Edits to a minibinder against an iron-containing alcohol dehydrogenase

The binder covered a mostly helical surface of an iron-containing alcohol dehydrogenase from Lactobacillales, where nonpolar side chains lay among histidines, glutamates and adjoining loops. The starting design, a minibinder of 72 residues, met this surface with its first and third helices. All structures and changes in binding described here were predicted by a computational model, and none was measured.

Target sequence: MEHDYNGHFAHSFYYGVTVLPQGERHLHGEIVSYGVLIVLQLAKEYDELKEIRDFMISVGLPTSLEALEIESDEDLKTVLDKAFTLDHIQTSPFEINRQMVEDAIQEVEKLNQ

Starting binder sequence: MSERERELADLLALVIEIFERLGGPFSEDELERIIEDVVEEFRRTGDMAAAIVRALLRLARMYRRDRREAAQ

Co-folded model of the target and the binder:
Amino acid sequence: MEHDYNGHFAHSFYYGVTVLPQGERHLHGEIVSYGVLIVLQLAKEYDELKEIRDFMISVGLPTSLEALEIESDEDLKTVLDKAFTLDHIQTSPFEINRQMVEDAIQEVEKLNQ
Amino acid sequence: MSERERELADLLALVIEIFERLGGPFSEDELERIIEDVVEEFRRTGDMAAAIVRALLRLARMYRRDRREAAQ
């Protein structure tokens, strides 16, 4: 049931968001929580993803890039550029790459449609 | 502060913030149990993401239970 997670990616995503000026308007826990959705999608834990996402909506945590004010491809690129300078593949329990993360974000965002 | 201690502090800050957003009078015993469970998961796995997932699931399930009871 449990999969190995990249232990730092949710926080790496957070640090990426803080590079954007609008990132200062969001609390640490809000941003990291969105990062958890990405991690769950990468791990293919779809039941847990739905359960956690439904909870986040109930308590007003952001479940979309729009809620984090990441509204352009350029903003998302800036976030991911920073996030991937902070992760070290050699410390990760499994490898993730930028394309996998981009695909995972797209799947999370499809749930908002 | 060490990197491991910083990660733990960030994890606990997240749990506490979400707990505050729940807006209900949850007992300190419930918060302590969640914190203990999350810390144990982090110590066992060394995996911050796994610990966060466990924390969010515990809080989600507690929230749904209490909402049903409060609505009656």
């Amino acid at each position: 049931m449990e999969h190995d997670y990249n232990g730092h990616f949710a926080h790496s995503f957070y640090y990426g968001v803080t590079v954007l000026p609008q990132g200062e308007r969001h609390l640490h826990g809000e941003i990291v929580s969105y990062g958890v959705l990405i991690v769950l999608q990468l791990a293919k834990e779809y039941d847990e993803l739905k359960e956690i996402r439904d909870f986040m909506i109930s308590v007003g945590l952001p479940t979309s890039l729009e809620a984090l004010e990441i509204e352009s491809d350029e903003d998302l690129k800036t976030v991911l550029d920073k996030a991937f300078t902070l992760d070290h593949i050699q410390t990760s329990p499994f490898e993730i790459n930028r394309q996998m993360v981009e695909d995972a974000i797209q799947e999370v965002e499809k749930l908002n449609q | 502060m060490s990197e491991r201690e910083r990660e733990l502090a960030d994890l606990l800050a997240l749990v506490i913030e979400i707990f505050e957003r729940l807006g209900g009078p949850f007992s300190e015993d419930e918060l302590e149990r969640i914190i203990e469970d999350v810390v144990e998961e982090f110590r066992r796995t060394g995996d911050m993401a796994a610990a966060i997932v466990r924390a969010l699931l515990r809080l989600a399930r507690m929230y749904r239970r209490d909402r049903r009871e409060a609505a009656q």

Each mutant was made from the running best, initially the starting design, and compared with it. Edited residues always belong to the binder, and the partners they touched belong to the target.

The first mutant had tyrosine in place of Arg21 and phenylalanine in place of Ala60. On the first helix, Arg21 had formed a salt bridge with Glu30, hydrogen-bonded to the Gly60 backbone and touched Leu61; on the third, Ala60 had rested against Phe55. Predicted affinity decreased sharply. The model could not place this binder reliably, so lost charge pairing and crowding were only possible explanations.

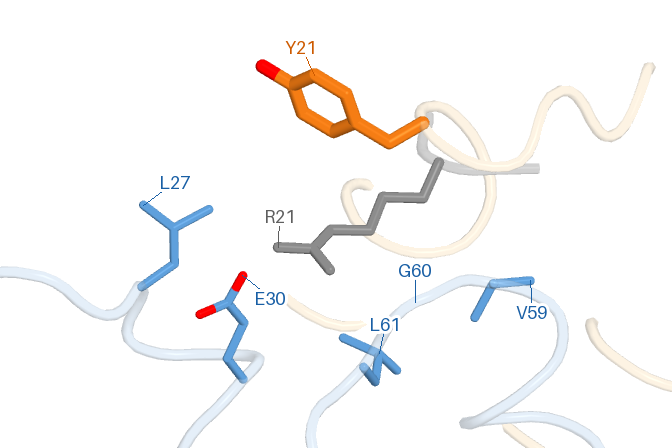
Tyrosine (orange) in place of Arg21 (gray), laid onto the earlier pose, with target Leu27, Glu30 and Val59 to Leu61 (blue). Here and below, any dashes link polar atoms that lie close in one sampled model; some don't hold up in repeat predictions, and the text doesn't count them.

Next came glutamine in place of Glu17, which had touched Leu27 near the like-charged Glu30, and phenylalanine in place of Leu57, which had met Glu48, Glu51 and target Ile52. This mutant was less likely to bind, by the model. Phenylalanine kept the same partners, but glutamine only grazed Leu27 and Glu30, and binder Met48 and Ala50 lost contacts. Looser packing may have outweighed any relief of repulsion.

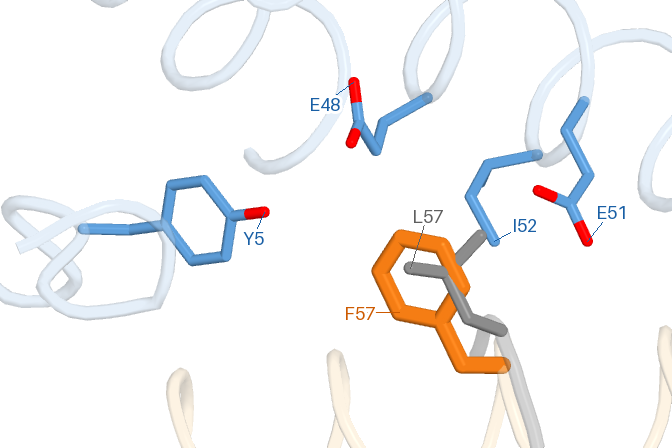
Phenylalanine in place of Leu57, with target Tyr5, Glu48, Glu51 and Ile52.

The third mutant carried glutamine in place of Asp47, a loop residue that had brushed Tyr5 and Gly7, and threonine in place of Ala49, which had lain against both from early in the third helix. Predicted affinity increased greatly, and this became the running best. Gln47 rested on Gly7, while Thr49 hydrogen-bonded to the backbone of Asn6 and Gly7 and touched Val39. Threonine's hydroxyl and methyl groups probably suited exposed backbone beside a nonpolar side chain, although neither edit was tested alone.

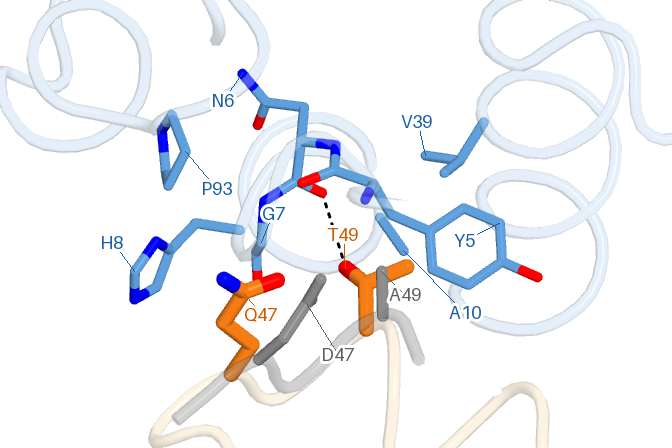
Threonine in place of Ala49 and glutamine in place of Asp47, with target Tyr5 to His8 and Val39.

On that background, phenylalanine was put in place of Leu22 and methionine in place of Gln47, whose respective partners had been Phe55 and Gly7. By the model, the result was far less likely to bind. Methionine touched Gly7 and Pro93, while the new ring lay against Glu30 and Val59 to Leu61. Binder Ile18 lost Phe55 and Arg21 lost a recently gained bond to the Val59 backbone, suggesting that the ring disturbed the first helix's fit.

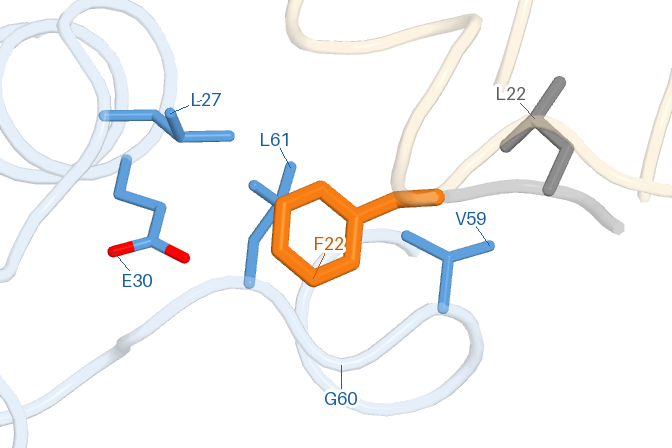
Phenylalanine in place of Leu22, the old binder laid onto the new pose, with target Glu30 and Val59 to Leu61.

Arginine in place of Leu14 was paired with phenylalanine in place of Leu59. Leu14 had nestled against His28, Gly29 and Val32, and Leu59 against Phe55. A large decrease in predicted affinity followed. No dependable model of the complex emerged, though a long, charged side chain would plausibly fit poorly where Leu14 had been.

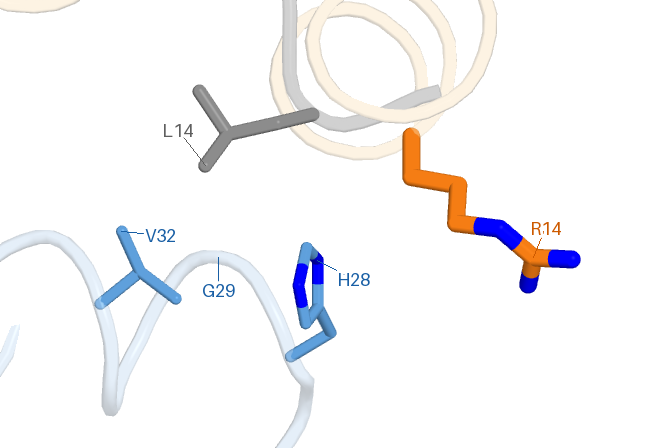
Arginine in place of Leu14, laid onto the earlier pose, with target His28, Gly29 and Val32.

Another mutant had lysine in place of Arg21, which had bonded to Glu30 and the backbone of Val59 and Gly60, and phenylalanine in place of Tyr63, which had touched Phe55 and Val59. It was much less likely to bind, by the model. Phenylalanine retained its neighbours and added Ser58. Lysine kept the salt bridge but not the backbone bonds, suggesting that charge alone could not replace arginine's broad, hydrogen-donating guanidinium group.

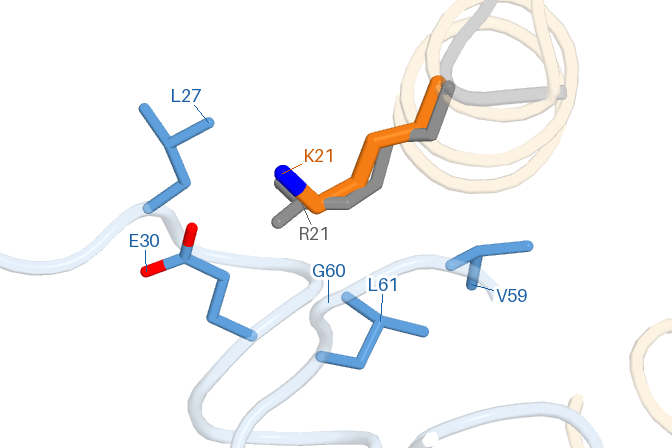
Lysine in place of Arg21, with target Glu30, Val59, Gly60 and Leu61.

Isoleucine was then tried in place of both Leu14, which had contacted His28, Gly29 and Val32, and Val53, which had contacted Tyr5 and Leu40. Predicted affinity increased, and both edits joined the running best. Ile14 kept the same partners, and Ile53 also reached Val36. Elsewhere, binder Asp10 settled against His28 and binder Leu22 against Val59. Snugger nonpolar packing was a likely reason, with each edit's share unresolved.

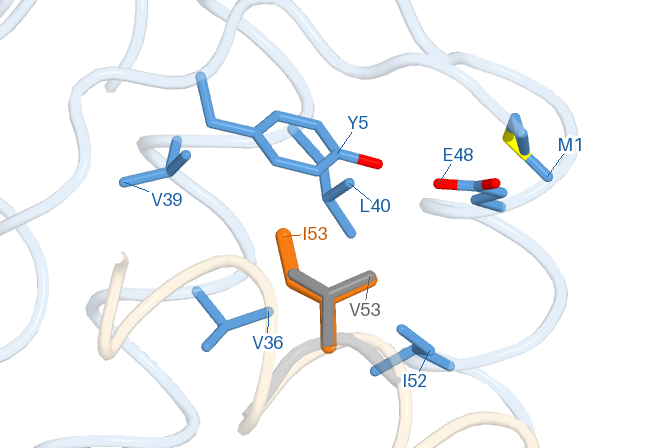
Isoleucine in place of Val53, with target Tyr5, Val36, Val39 and Leu40.

The eighth mutant combined leucine in place of Ala13, which had no consistent partner, with alanine in place of Arg21, which had engaged Glu30 and Val59 to Leu61. The model rated it far less likely to bind. Leucine found no lasting contact either, and alanine merely brushed Leu27 and Leu61. Removing arginine's polar bonds probably mattered, as perhaps did the loss of hydrogen bonds from binder Asp10 to His11 and His28.

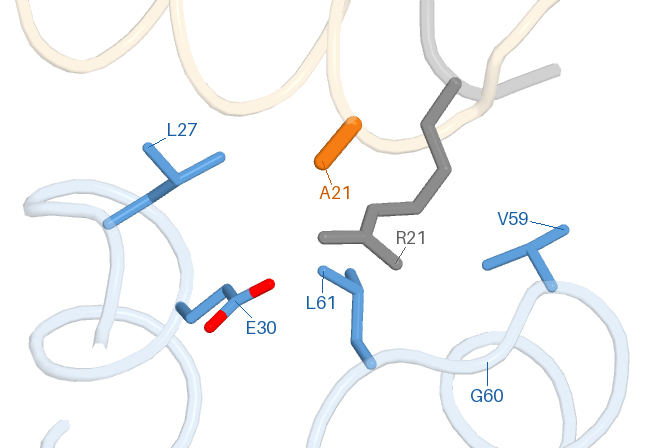
Alanine in place of Arg21, with target Leu27, Glu30 and Leu61.

Lysine in place of Asp10, the partner of those histidines, accompanied asparagine in place of Arg21, the partner of Glu30. Predicted affinity decreased steeply. Lysine only skimmed Tyr15 and asparagine Leu27, while binder Ile14 and Ile18 lost packing. Reversing one charge and removing another seemed to loosen much of the first helix.

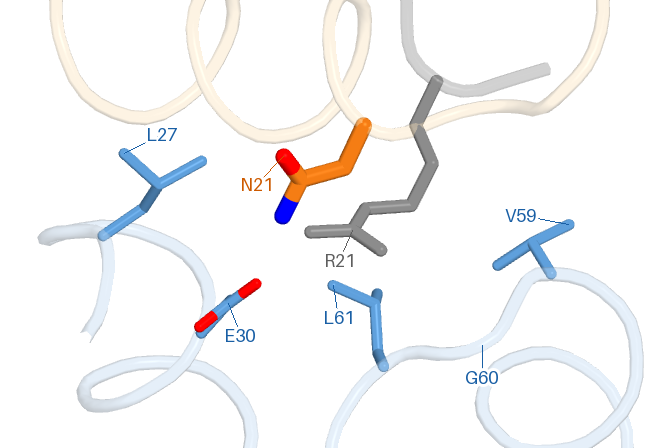
Asparagine in place of Arg21, with target Leu27, Glu30 and Gly60.

In the third helix, tyrosine went in place of Thr49 and tryptophan in place of Tyr63. Thr49 had bonded to the Asn6 and Gly7 backbone, and Tyr63 had leaned on Phe55 and Val59. Binding became much less likely, by the model. Tryptophan kept those neighbours, but Tyr49 touched Gly7 and Ala10 without threonine's hydrogen bonds. Its ring was probably too large to sit closely against the target loop.

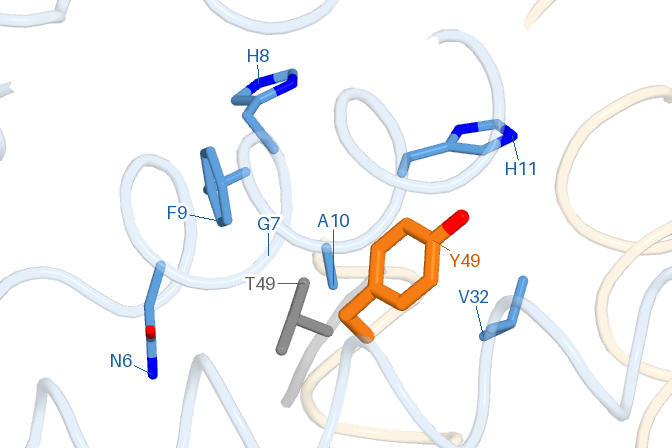
Tyrosine in place of Thr49, with target Asn6, Gly7 and Ala10.

The next edits were tryptophan in place of Leu56, which had sat against Val36 and target Ile52, and lysine in place of Arg61, which had formed a salt bridge with Glu51. Together they decreased predicted affinity greatly. Tryptophan gained a hydrogen bond to Ser33 but left Val36, and lysine held no stable contact. The new bond apparently could not repay the lost packing and charge pairing.

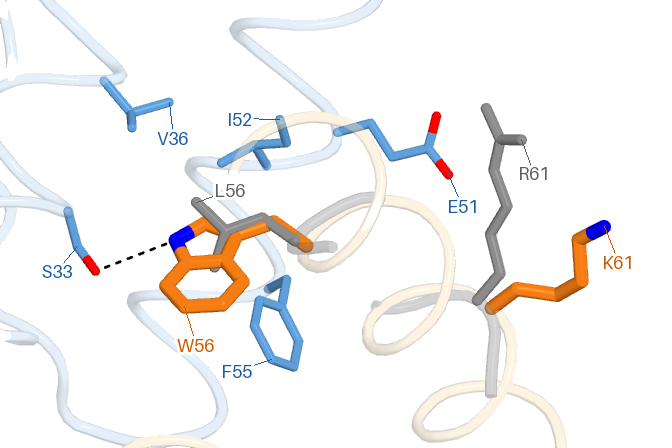
Tryptophan in place of Leu56 and lysine in place of Arg61, with target Ser33, Val36, Glu51 and Ile52.

The twelfth mutant had isoleucine in place of Leu22 and tryptophan in place of Tyr63, both of which had touched Phe55 and Val59. It was less likely to bind, by the model. Both new residues retained Phe55, and tryptophan reached Ser58, but neither met Val59. Poorer cover of that nonpolar side chain may have contributed.

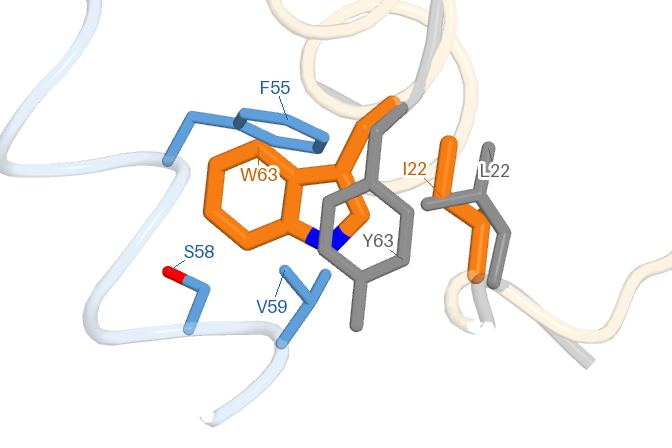
Tryptophan in place of Tyr63 and isoleucine in place of Leu22, with target Phe55, Ser58 and Val59.

Aspartate in place of Glu17 came with phenylalanine in place of Arg21. Glu17 had touched Leu27 and bonded to the Gly29 backbone; Arg21 had bonded to Glu30, Val59 and Gly60. The decrease in predicted affinity was large. The shorter aspartate kept its bond but lost Leu27. Phenylalanine lay against Glu30, Gly60 and Leu61, suggesting that bulk was no substitute for arginine's polar bonds.

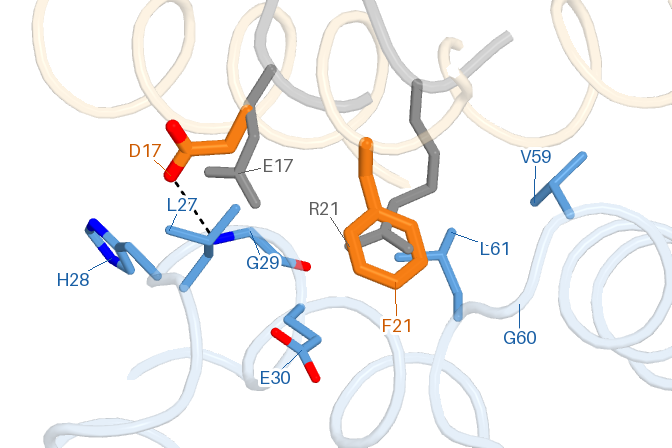
Phenylalanine in place of Arg21 and aspartate in place of Glu17, with target Leu27 to Glu30 and Val59 to Leu61.

A further mutant carried threonine in place of Ile14, which had met His28, Gly29 and Val32, and leucine in place of Ile53, which had met Tyr5, Val36 and Leu40. By the model, it was far less likely to bind. Threonine hydrogen-bonded to His28 but lost Val32, and leucine lost Val36. Greater polarity at one site and different branching at the other probably left these target valines less well covered.

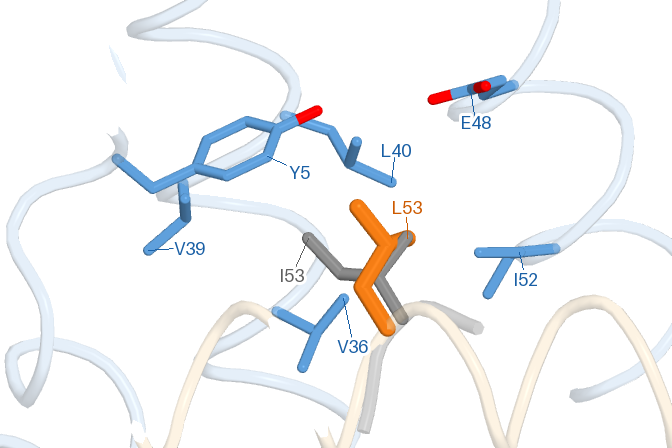
Leucine in place of Ile53, with target Tyr5, Val36 and Leu40.

Valine in place of Ile14, again beside His28, Gly29 and Val32, was combined with methionine in place of binder Ile52, which had touched Val32 and Val36. Predicted affinity decreased. Methionine preserved both contacts, whereas the smaller valine fell short of Val32, hinting that position 14 needed reach as well as nonpolar character.

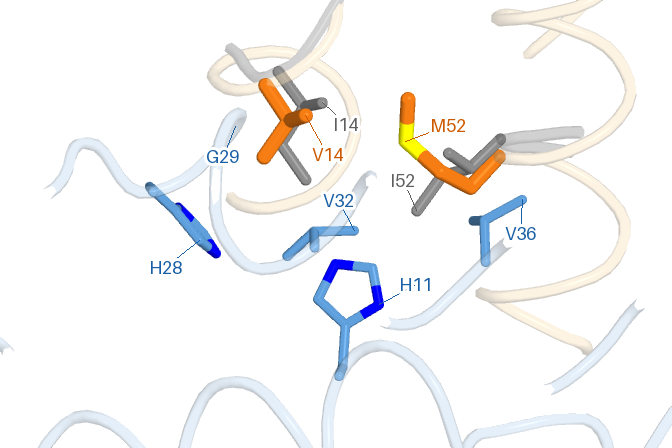
Valine in place of Ile14 and methionine in place of binder Ile52, with target His28, Gly29, Val32 and Val36.

The sixteenth mutant had arginine in place of Gln47, which had rested on Gly7, and threonine in place of Ala60, which had rested on Phe55. The model found it less likely to bind. Arginine added a salt bridge to Asp4 and threonine a contact with Glu51, while binder Leu57 lost Glu51 and binder Leu22 lost Val59. These mixed changes did not clearly explain the result.

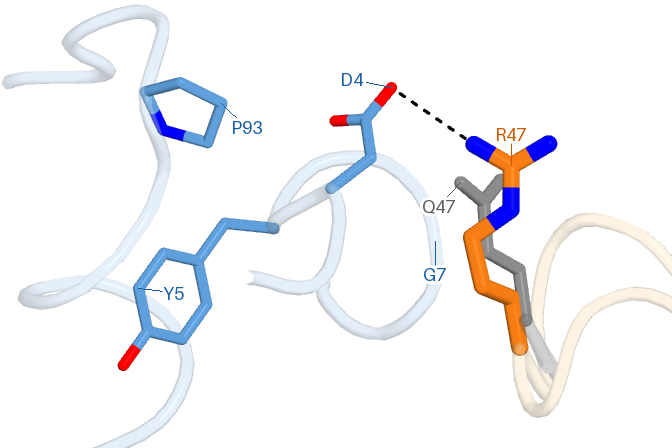
Arginine in place of Gln47, with target Asp4, Tyr5, Gly7 and Pro93.

Alanine was then put in place of Ile14, the neighbour of His28, Gly29 and Val32, and histidine in place of Arg21, the link to Glu30 and the nearby loop backbone. Predicted affinity decreased sharply. Alanine touched only His28. Histidine hydrogen-bonded to Glu30 but made neither the salt bridge nor the backbone bonds. Both replacements were probably too short for their sites.

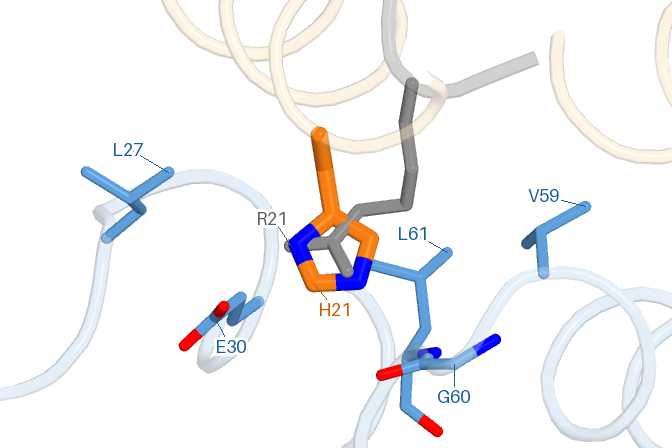
Histidine in place of Arg21, with target Glu30, Val59, Gly60 and Leu61.

Proline in place of Glu17, which had engaged Leu27 and Gly29, was tried with leucine in place of Ala60, which had faced Phe55. This pairing was much less likely to bind, by the model, and its position on the target was uncertain. Proline lacks the backbone hydrogen that a helix uses and may have distorted the first helix; leucine may also have crowded target Phe55.

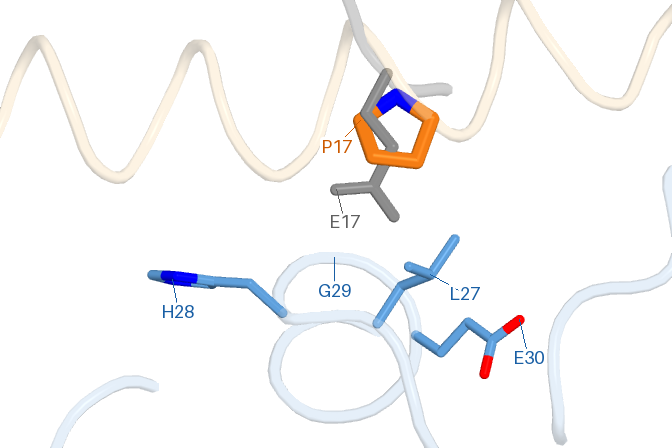
Proline in place of Glu17, laid onto the earlier pose, with target Leu27 to Glu30.

The nineteenth mutant had glutamine in place of Glu17, the partner of Leu27 and Gly29, and aspartate in place of Gln47, the partner of Gly7. Predicted affinity decreased. Gln17 kept the Gly29 bond but lost Leu27, Asp47 only grazed Tyr5, and binder Thr49 lost its bond to Asn6. Glutamine at 47 may therefore have helped seat the binder loop, though the edit at 17 could also account for the result.

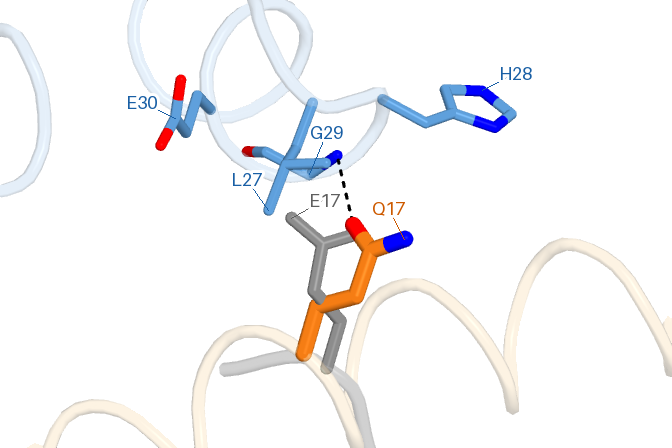
Glutamine in place of Glu17, with target Leu27, His28, Gly29 and Glu30.

The best design overall was the seventh mutant, with isoleucine in place of Leu14 and Val53, glutamine in place of Asp47 and threonine in place of Ala49. Its interface was modelled with confidence, and its predicted affinity was far above that of the starting design.

Final binder sequence: MSERERELADLLAIVIEIFERLGGPFSEDELERIIEDVVEEFRRTGQMTAAIIRALLRLARMYRRDRREAAQ

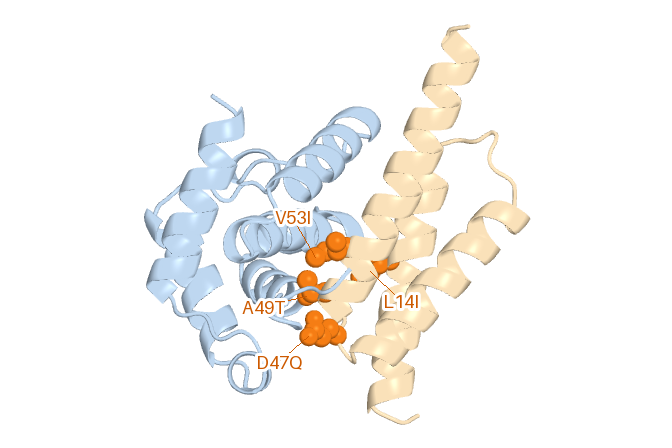
The final complex, with the target pale blue, the binder pale orange and side chains that differ from the start as orange spheres.

On the binder's first helix, the predictions favored arginine at 21, pairing with target Glu30 and bonding to the Val59 and Gly60 backbone. Every mutant that replaced it fared far worse, although each carried a second edit. They also favored aspartate at 10 for target His11 and His28, glutamate at 17 for target Leu27 and Gly29, and at 14 an aliphatic side chain long enough to reach target Val32. Against the target loop at Asn6 and Gly7, the preferred pair was glutamine at 47 and a compact, hydrogen-bonding threonine at 49.

The favored nonpolar face set binder Ile52, Ile53 and Leu56 around target Val36, and binder Ile18, Leu22, Leu59, Ala60 and Tyr63 around target Phe55, with binder Arg61 pairing with target Glu51 alongside. Within the limits of paired edits, the predictions argued against aromatic rings at binder positions 22, 49, 56 and 57, larger residues at 60, small or polar residues at 14, positive charge at 10 and proline at 17. A new hydrogen bond or salt bridge did not by itself ensure higher predicted affinity when existing packing was lost.